# Mutating a nanobody against 2-aminomuconate deaminase

The target is the enzyme 2-aminomuconate deaminase. The site combines a helical surface with neighbouring strands and loops. All structures and binding outcomes here are computed, not measured.

Target sequence: MSSKKIERLGDDRTGAGGQPLPFAPAVRAGDFVFISGQVAMKENGEIEAGGIESQTRKTMENLINALALADCTLDDIAKVGVWLDDPRDFWTFNRIYASYFPNGGPARSTVRSQIMVDAKVEIDAVVYKPLDQS

Starting nanobody: QVQLVESGGALVQPGGSLRLSCAASGFTSSSNFMRWYRQAPGKEREWVATISDGNGETAYEDSVKGRFTISRDDARNTVYLQMNSLKPEDTAVYYCAKNNGRSSFSRENYSWGQGTQVTVSS

Structure prediction before any mutation:
Amino acid sequence: MSSKKIERLGDDRTGAGGQPLPFAPAVRAGDFVFISGQVAMKENGEIEAGGIESQTRKTMENLINALALADCTLDDIAKVGVWLDDPRDFWTFNRIYASYFPNGGPARSTVRSQIMVDAKVEIDAVVYKPLDQS
Amino acid sequence: QVQLVESGGALVQPGGSLRLSCAASGFTSSSNFMRWYRQAPGKEREWVATISDGNGETAYEDSVKGRFTISRDDARNTVYLQMNSLKPEDTAVYYCAKNNGRSSFSRENYSWGQGTQVTVSS
Repeated sequence: MSSKKIERLGDDRTGAGGQPLPFAPAVRAGDFVFISGQVAMKENGEIEAGGIESQTRKTMENLINALALADCTLDDIAKVGVWLDDPRDFWTFNRIYASYFPNGGPARSTVRSQIMVDAKVEIDAVVYKPLDQS
Repeated sequence: QVQLVESGGALVQPGGSLRLSCAASGFTSSSNFMRWYRQAPGKEREWVATISDGNGETAYEDSVKGRFTISRDDARNTVYLQMNSLKPEDTAVYYCAKNNGRSSFSRENYSWGQGTQVTVSS
């Protein structure tokens, strides 16, 4: 890391009902970007209806949106964390998830856990993306 | 130095289609994320879509997902927004935008075009 400054991203971010969230969707610290956990939440604050397939797709879309705040893509991710509510969803989740990483995915930890909202999956990310000013 | 010029705005009927273009120049980097925003009368500018510079990843605001498609032609330095199934709620001035650098995450540090008016009414 070449800088001590922590830069918070997502100046138009709010939670359900317009309430401010006590965390940023993305934070840059030098060459690294940290993405807050994403769930299949729609802009109206409701969780995407349906099972793990639709929720994985919506969660990945939300992850892509958060990465874009820092001019990053899925290819820039070094590590993801995955929380799955139901271990029976594991291989279905993997199939959908894998379609987003045709050239191979980042390091990953996957664990069974209830999510703090009524969602089937939560995904966070650590990104390595050196800033290029050359 | 960065210049963004939108075009293609028009009056269209509900259910119609429209393609916006954003011609870009003055970039010094090969890596440039491009964005569309829109602003309805009396409302704040809101994000619509983003396209990455590398792998062409796209992201969309929920209300336009499935109806709008962002794309780019790097040979022409042009970004497009294909808008299908237009609704009166899509009426706005549409702006293309680019983050000018790594130093700020505020929209005040974006380069903006002048905007192009889209009006959806019968």

Numbering runs sequentially along each chain, without an antibody scheme, and residues belong to the binder unless marked as the target's. The nanobody's framework initially meets target Glu43, Lys58, Glu61 and Asn65. Of its three binding loops, CDR1 and CDR2 lie around target Thr73, while CDR3 reaches target Leu9.

Each candidate is made from, and compared with, the reference: the best design so far.

## CDR3 and neighbouring loops

Problem: Evaluate Gly101 to Gln in CDR3: is the predicted binder better, worse or equivalent?

Solution: Far better, and it becomes the reference. Neither residue holds a steady target contact, but Ser104 and the Phe105 backbone gain hydrogen bonds to target Glu7, and Phe105 now meets target Asp71. Replacing a flexible glycine may settle the loop.

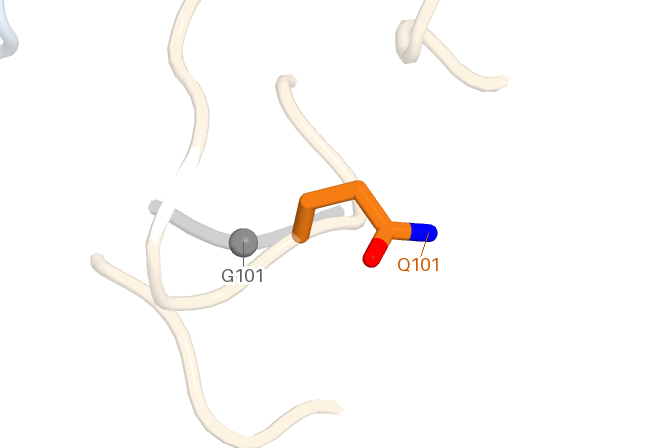
Gly101 to Gln, with the old residue gray and the new orange; target residues, blue in close-ups, are too distant to appear. These views use one predicted model apiece and draw its polar contacts as dashes; the discussion ignores those that don't recur across predictions.

Problem: Does Asn32 to Tyr in CDR1 help or harm predicted binding?

Solution: It harms it greatly. Neither side chain steadily touches the target, yet Asn55 loses target Thr73 and Asp75, and Glu57 loses target Ile64. The larger ring may disturb CDR2 indirectly.

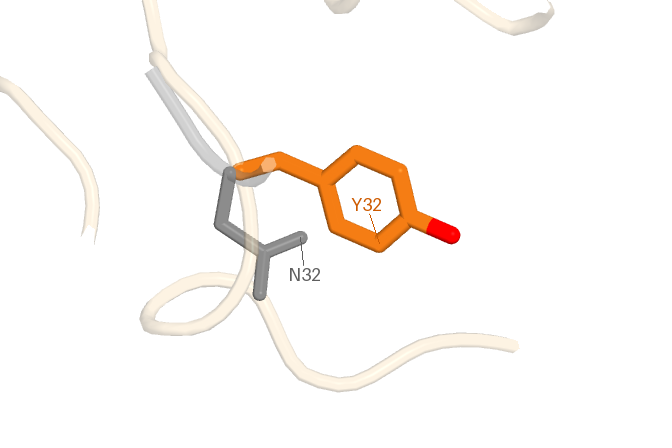
Asn32 to Tyr, with no target residue near enough to draw.

Problem: Is Phe105 to Gln a predicted upgrade or downgrade?

Solution: A downgrade. Glutamine keeps most of the ring's neighbours, loses target Asp71, and adds hydrogen bonds to target Arg28 and the backbone of target Ala70. These apparently cannot replace a broad aromatic surface.

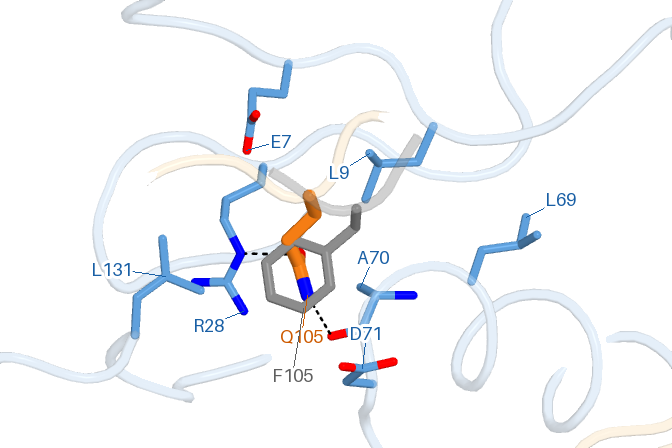
Phe105 to Gln among target Glu7, Leu9, Arg28 and Ala70.

Problem: Evaluate Arg102 to Asn with Phe105 to Lys: better, worse or equivalent?

Solution: A far worse predicted binder, with no reliable placement on the target. The mutations remove an arginine that hydrogen-bonds to the backbone of target Ser134, and put a charge where the ring lies against target Leu9. Either could be responsible.

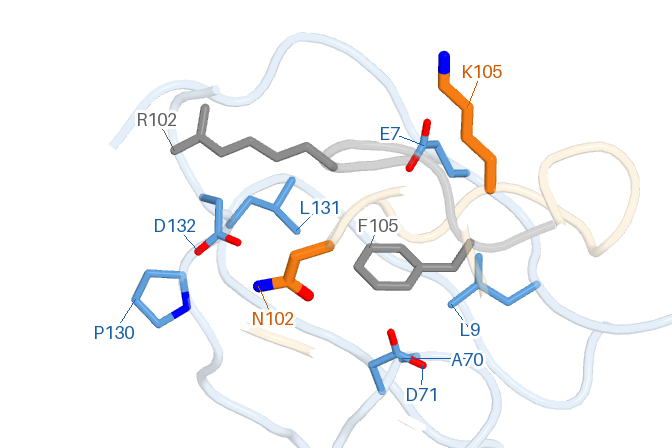
Phe105 to Lys and Arg102 to Asn, with target Glu7, Leu9, Ala70 and Leu131.

Problem: Do Asn55 to Glu and Glu57 to Gly in CDR2, plus Arg102 to Ser, help or harm?

Solution: They badly harm predicted binding, and the binder's position becomes uncertain. In the reference, Asn55 hydrogen-bonds to target Asp75, which glutamate might repel. Glycine removes the side chain lying along target Ile64, Thr73 and Leu74, and Arg102 is again replaced. The effects cannot be separated.

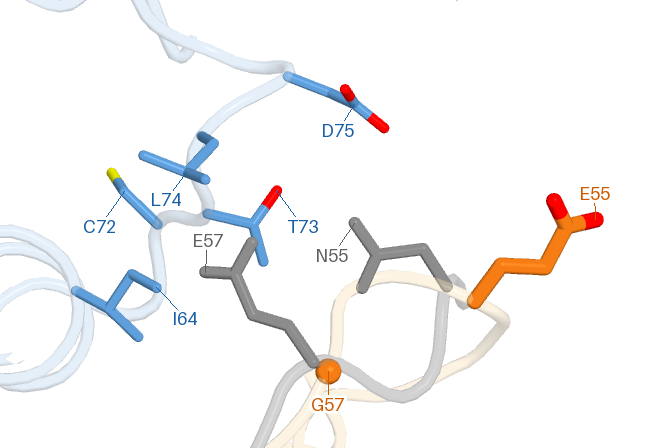
Glu57 to Gly and Asn55 to Glu, with target Ile64, Thr73, Leu74 and Asp75.

Problem: For modelled binding, is Phe105 to Leu an upgrade or a downgrade?

Solution: A downgrade. Leucine keeps target Leu9 and Ala70 but loses target Arg28, Asp71 and Leu131. The backbone hydrogen bonds from positions 105 and 106 to target Glu7 also go. Being hydrophobic seems insufficient here.

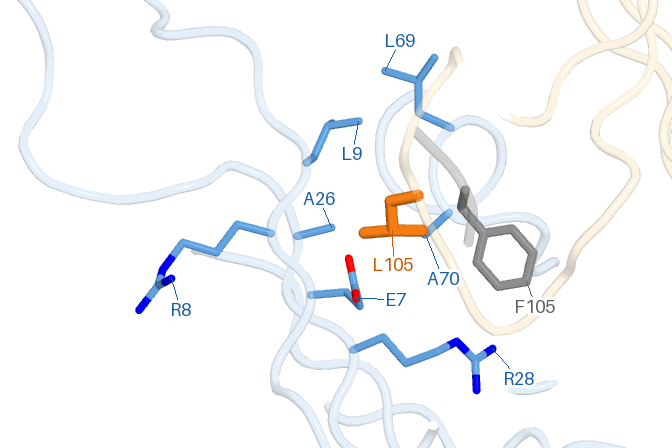
Phe105 to Leu beside target Glu7, Leu9, Arg28 and Ala70.

Problem: Evaluate Ser103 to Gly with Phe105 to Trp: better, worse or equivalent?

Solution: A better predicted binder, and the new reference. Tryptophan's larger ring extends to target Arg8, Ala26, Val27 and Val33 and hydrogen-bonds to the backbone of target Ala70. Position 103 only grazes the target before and after. Elsewhere, Trp47 gains target Leu69, Asn99 bonds to target Asp71, and Arg102 to the backbone of target Leu131, although Ser104 and Ser106 lose their bonds to target Glu7. Neither mutation can take sole credit.

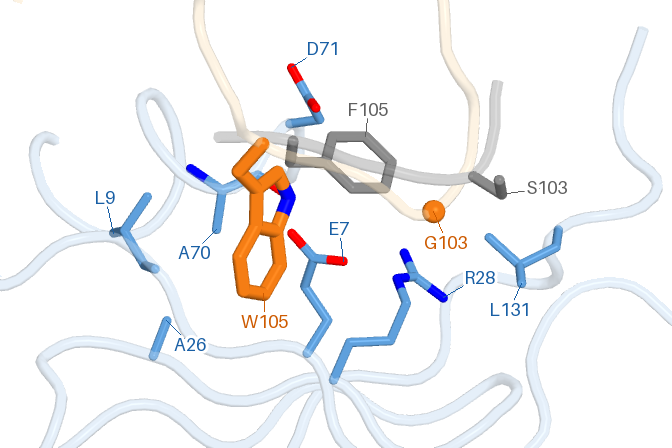
Phe105 to Trp and Ser103 to Gly, with target Leu9, Ala26, Arg28 and Ala70.

## Around target Asp71

Problem: Does Asn99 to Arg in CDR3 help or harm predicted binding?

Solution: It harms it severely, even though the hydrogen bond to target Asp71 becomes a salt bridge. Trp47 loses target Leu69, and hydrogen bonds vanish between Tyr60 and target Asn65 and between Arg102 and target Leu131. Accommodating the long arginine may shift the whole binder.

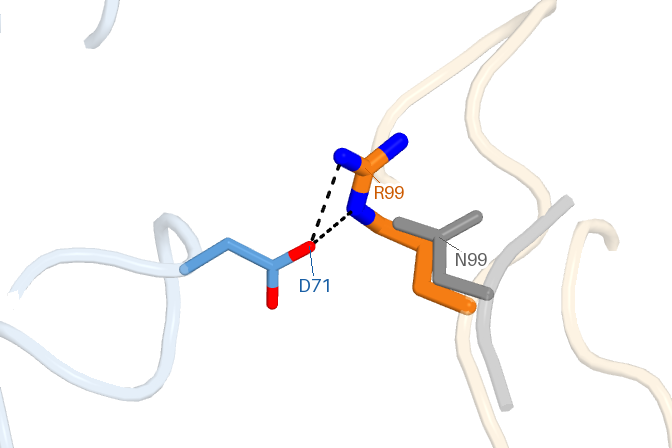
Asn99 to Arg beside target Asp71.

Problem: Is Trp105 to Ile an upgrade or a downgrade?

Solution: A large predicted downgrade, with no dependable binding geometry. A short, branched side chain probably cannot fill the space tryptophan occupies between target Leu9, Arg28, Val33 and Ala70.

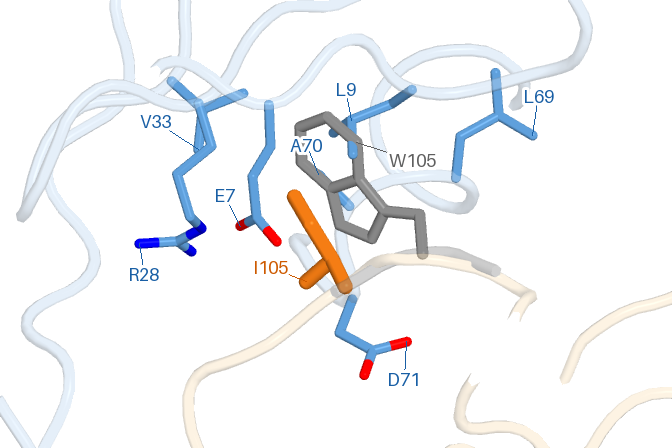
Trp105 to Ile, with target Leu9, Arg28, Val33 and Ala70.

Problem: Evaluate Ser52 to Glu in CDR2, with Gly103 to Arg and Ser104 to Gly: better, worse or equivalent?

Solution: Far worse in prediction, and the complex is uncertain. The original residues only brush the target, near its Thr73, Glu7 and Asp71, so lost contacts explain little. Bulky charged replacements may not fit, or CDR3 may change shape.

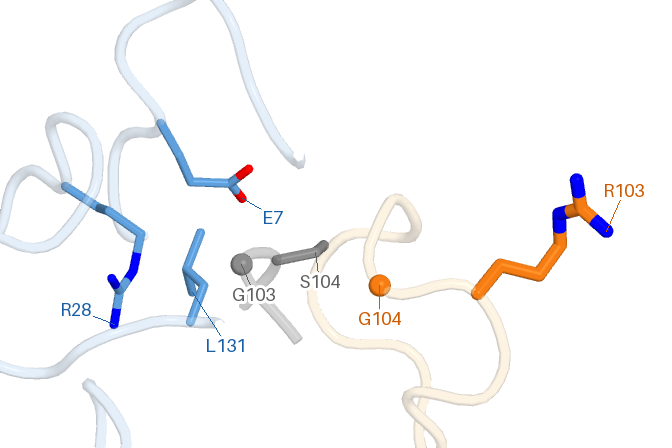
Gly103 to Arg and Ser104 to Gly, overlaid on the reference's pose, with target Glu7, Arg28 and Leu131.

Problem: Do Asn55 to His, Ser104 to Asn and Trp105 to Ala help or harm?

Solution: They greatly harm predicted binding, leaving no trustworthy placement. Alanine strips away the extensively packed ring, a plausible cause. However, replacing Asn55, the partner of target Asp75, or the lightly engaged Ser104 may contribute.

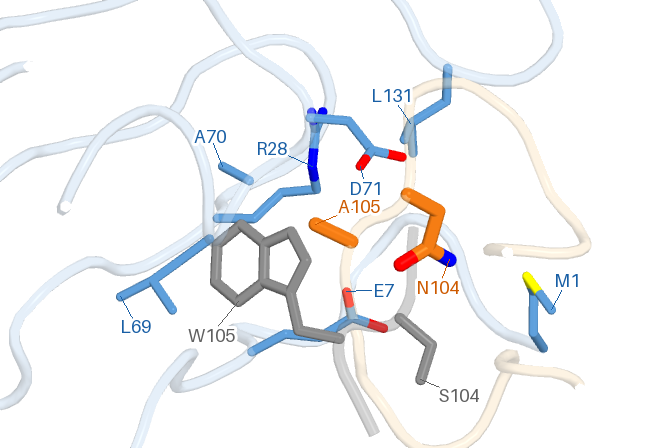
Trp105 to Ala and Ser104 to Asn, with target Glu7, Arg28, Ala70 and Asp71.

Problem: Is Phe33 to Val in CDR1 a predicted upgrade or downgrade?

Solution: A steep downgrade, and the binder cannot be placed reliably. Phenylalanine covers the target loop formed by Asp71, Cys72 and Thr73. Valine is probably too short to span it.

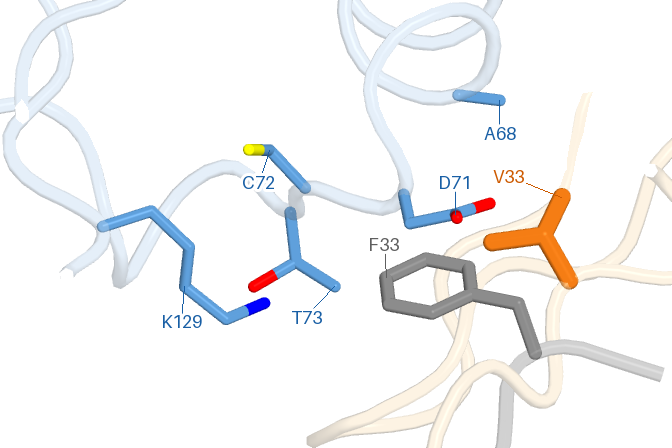
Phe33 to Val, with target Ala68, Asp71, Cys72 and Thr73.

## The pocket by target Leu9 and its surroundings

Problem: Evaluate Gly56 to Asp, Glu57 to Gln and Trp105 to Ser: better, worse or equivalent?

Solution: A far worse predicted binder. Position 56 stays without a steady contact, and Gln57 preserves the hydrogen bond to the backbone of target Leu74. Ser105, however, retains only target Leu9, and Trp47, Asn55 and Arg102 also lose contacts. The emptied pocket is the likeliest cause, though it is not isolated.

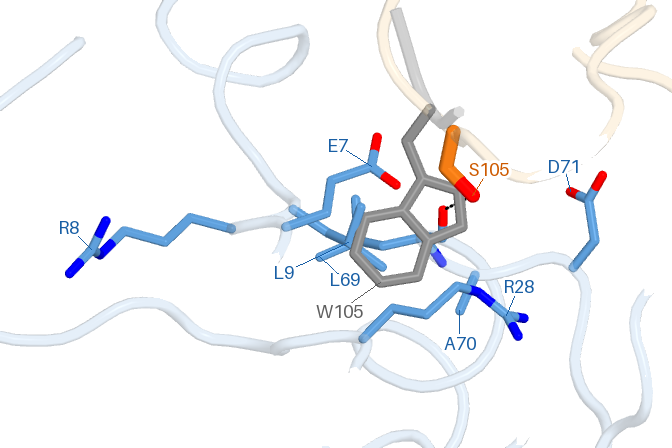
Trp105 to Ser among target Glu7, Leu9, Arg28 and Ala70.

Problem: Do Arg102 to His, Gly103 to Asn and Trp105 to Leu help or harm?

Solution: They harm predicted binding heavily. His102 touches target Asp132 but lacks arginine's hydrogen bonds to the backbone of target Pro130 and Leu131. Asn103 rests against target Leu131, while Leu105 no longer reaches target Arg8, Val27 or Val33. Poorer filling and lost bonds may add up.

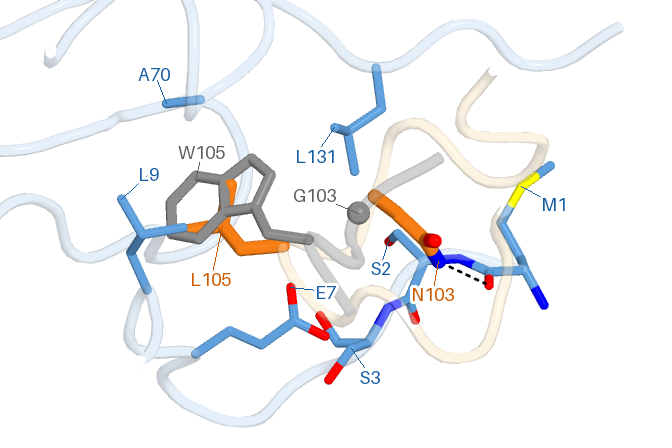
Trp105 to Leu and Gly103 to Asn, with target Glu7, Leu9, Ala70 and Leu131.

Problem: Is Ser29 to Phe in CDR1, with Asn32 to Tyr and Trp105 to Phe, an upgrade or a downgrade?

Solution: A predicted upgrade, and all three mutations enter the reference. Phe105 keeps most of tryptophan's packing, though not its hydrogen bond to target Ala70. The Gly103 backbone gains bonds to target Arg28 and Asp71, and the Ser63 backbone to target Glu43, while Asn55 and Arg102 lose bonds.

Positions 29 and 32 have no steady target contact before or after. The contacts do not explain why Tyr32, harmful alone in an earlier reference, is tolerated here.

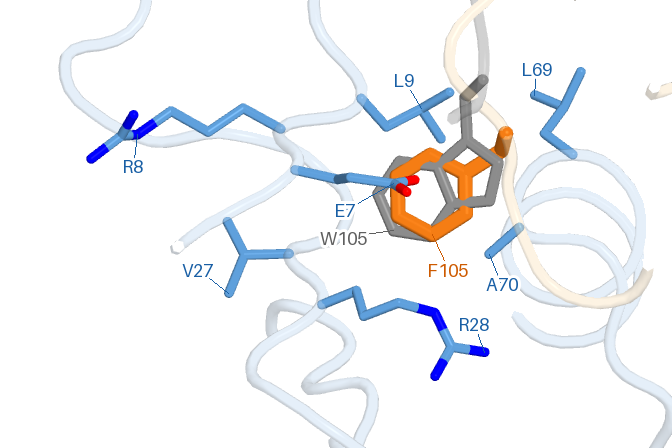
Trp105 to Phe among target Glu7, Arg8, Leu9, Val27, Arg28 and Ala70.

Problem: Evaluate Asn99 to Asp with Arg107 to Tyr in CDR3: better, worse or equivalent?

Solution: Far worse in prediction, with no convincing complex. Asp99 would put a negative charge beside target Asp71, and tyrosine cannot reproduce the salt bridge from Arg107 to target Asp12. Either or both may matter.

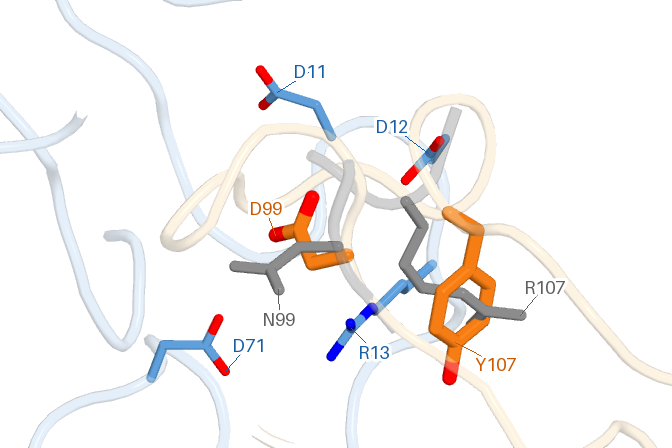
Arg107 to Tyr and Asn99 to Asp, with target Asp11, Asp12, Arg13 and Asp71.

## The whole interface

The best design carries Ser29 to Phe, Asn32 to Tyr, Gly101 to Gln and Ser103 to Gly, with phenylalanine back at 105. Its predicted binding is far better than the start's, and its interface is modelled with confidence.

Its sequence: QVQLVESGGALVQPGGSLRLSCAASGFTFSSYFMRWYRQAPGKEREWVATISDGNGETAYEDSVKGRFTISRDDARNTVYLQMNSLKPEDTAVYYCAKNNQRGSFSRENYSWGQGTQVTVSS

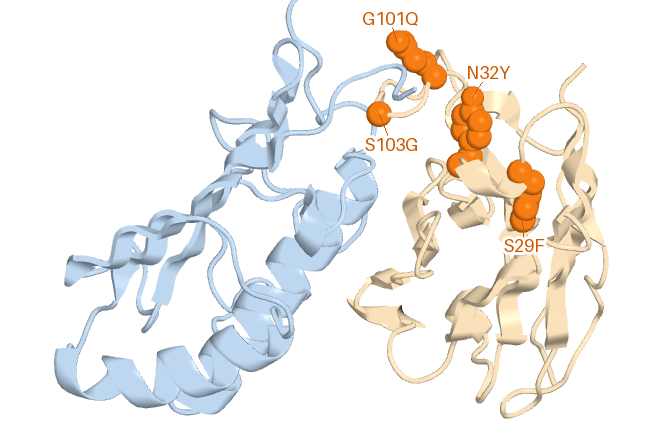
The final complex, with the target pale blue, the binder pale orange and side chains that differ from the start as orange spheres.

The predictions favor an aromatic residue, Phe or Trp, at 105, filling the pocket lined by target Leu9, Arg28, Val33 and Ala70. They also favor Phe33 over the target's Asp71 to Thr73 loop, and a compact, neutral Asn99 beside target Asp71. Gln is preferred to Gly at 101, while Gly103 is supported only in combination.

The best design also keeps Trp47 against the target helix, Glu57 on target Thr73, and salt bridges from Arg35, Asp62, Lys65 and Arg107 to target Asp71, Lys58, Glu61 and Asp12, respectively. None of these binder positions is tested alone.

The predictions argue against aliphatic or polar replacements for the ring at 105, a small side chain at 33, and arginine or possibly any charge at 99. A new hydrogen bond or salt bridge appears to be a poor trade when it costs the surrounding fit.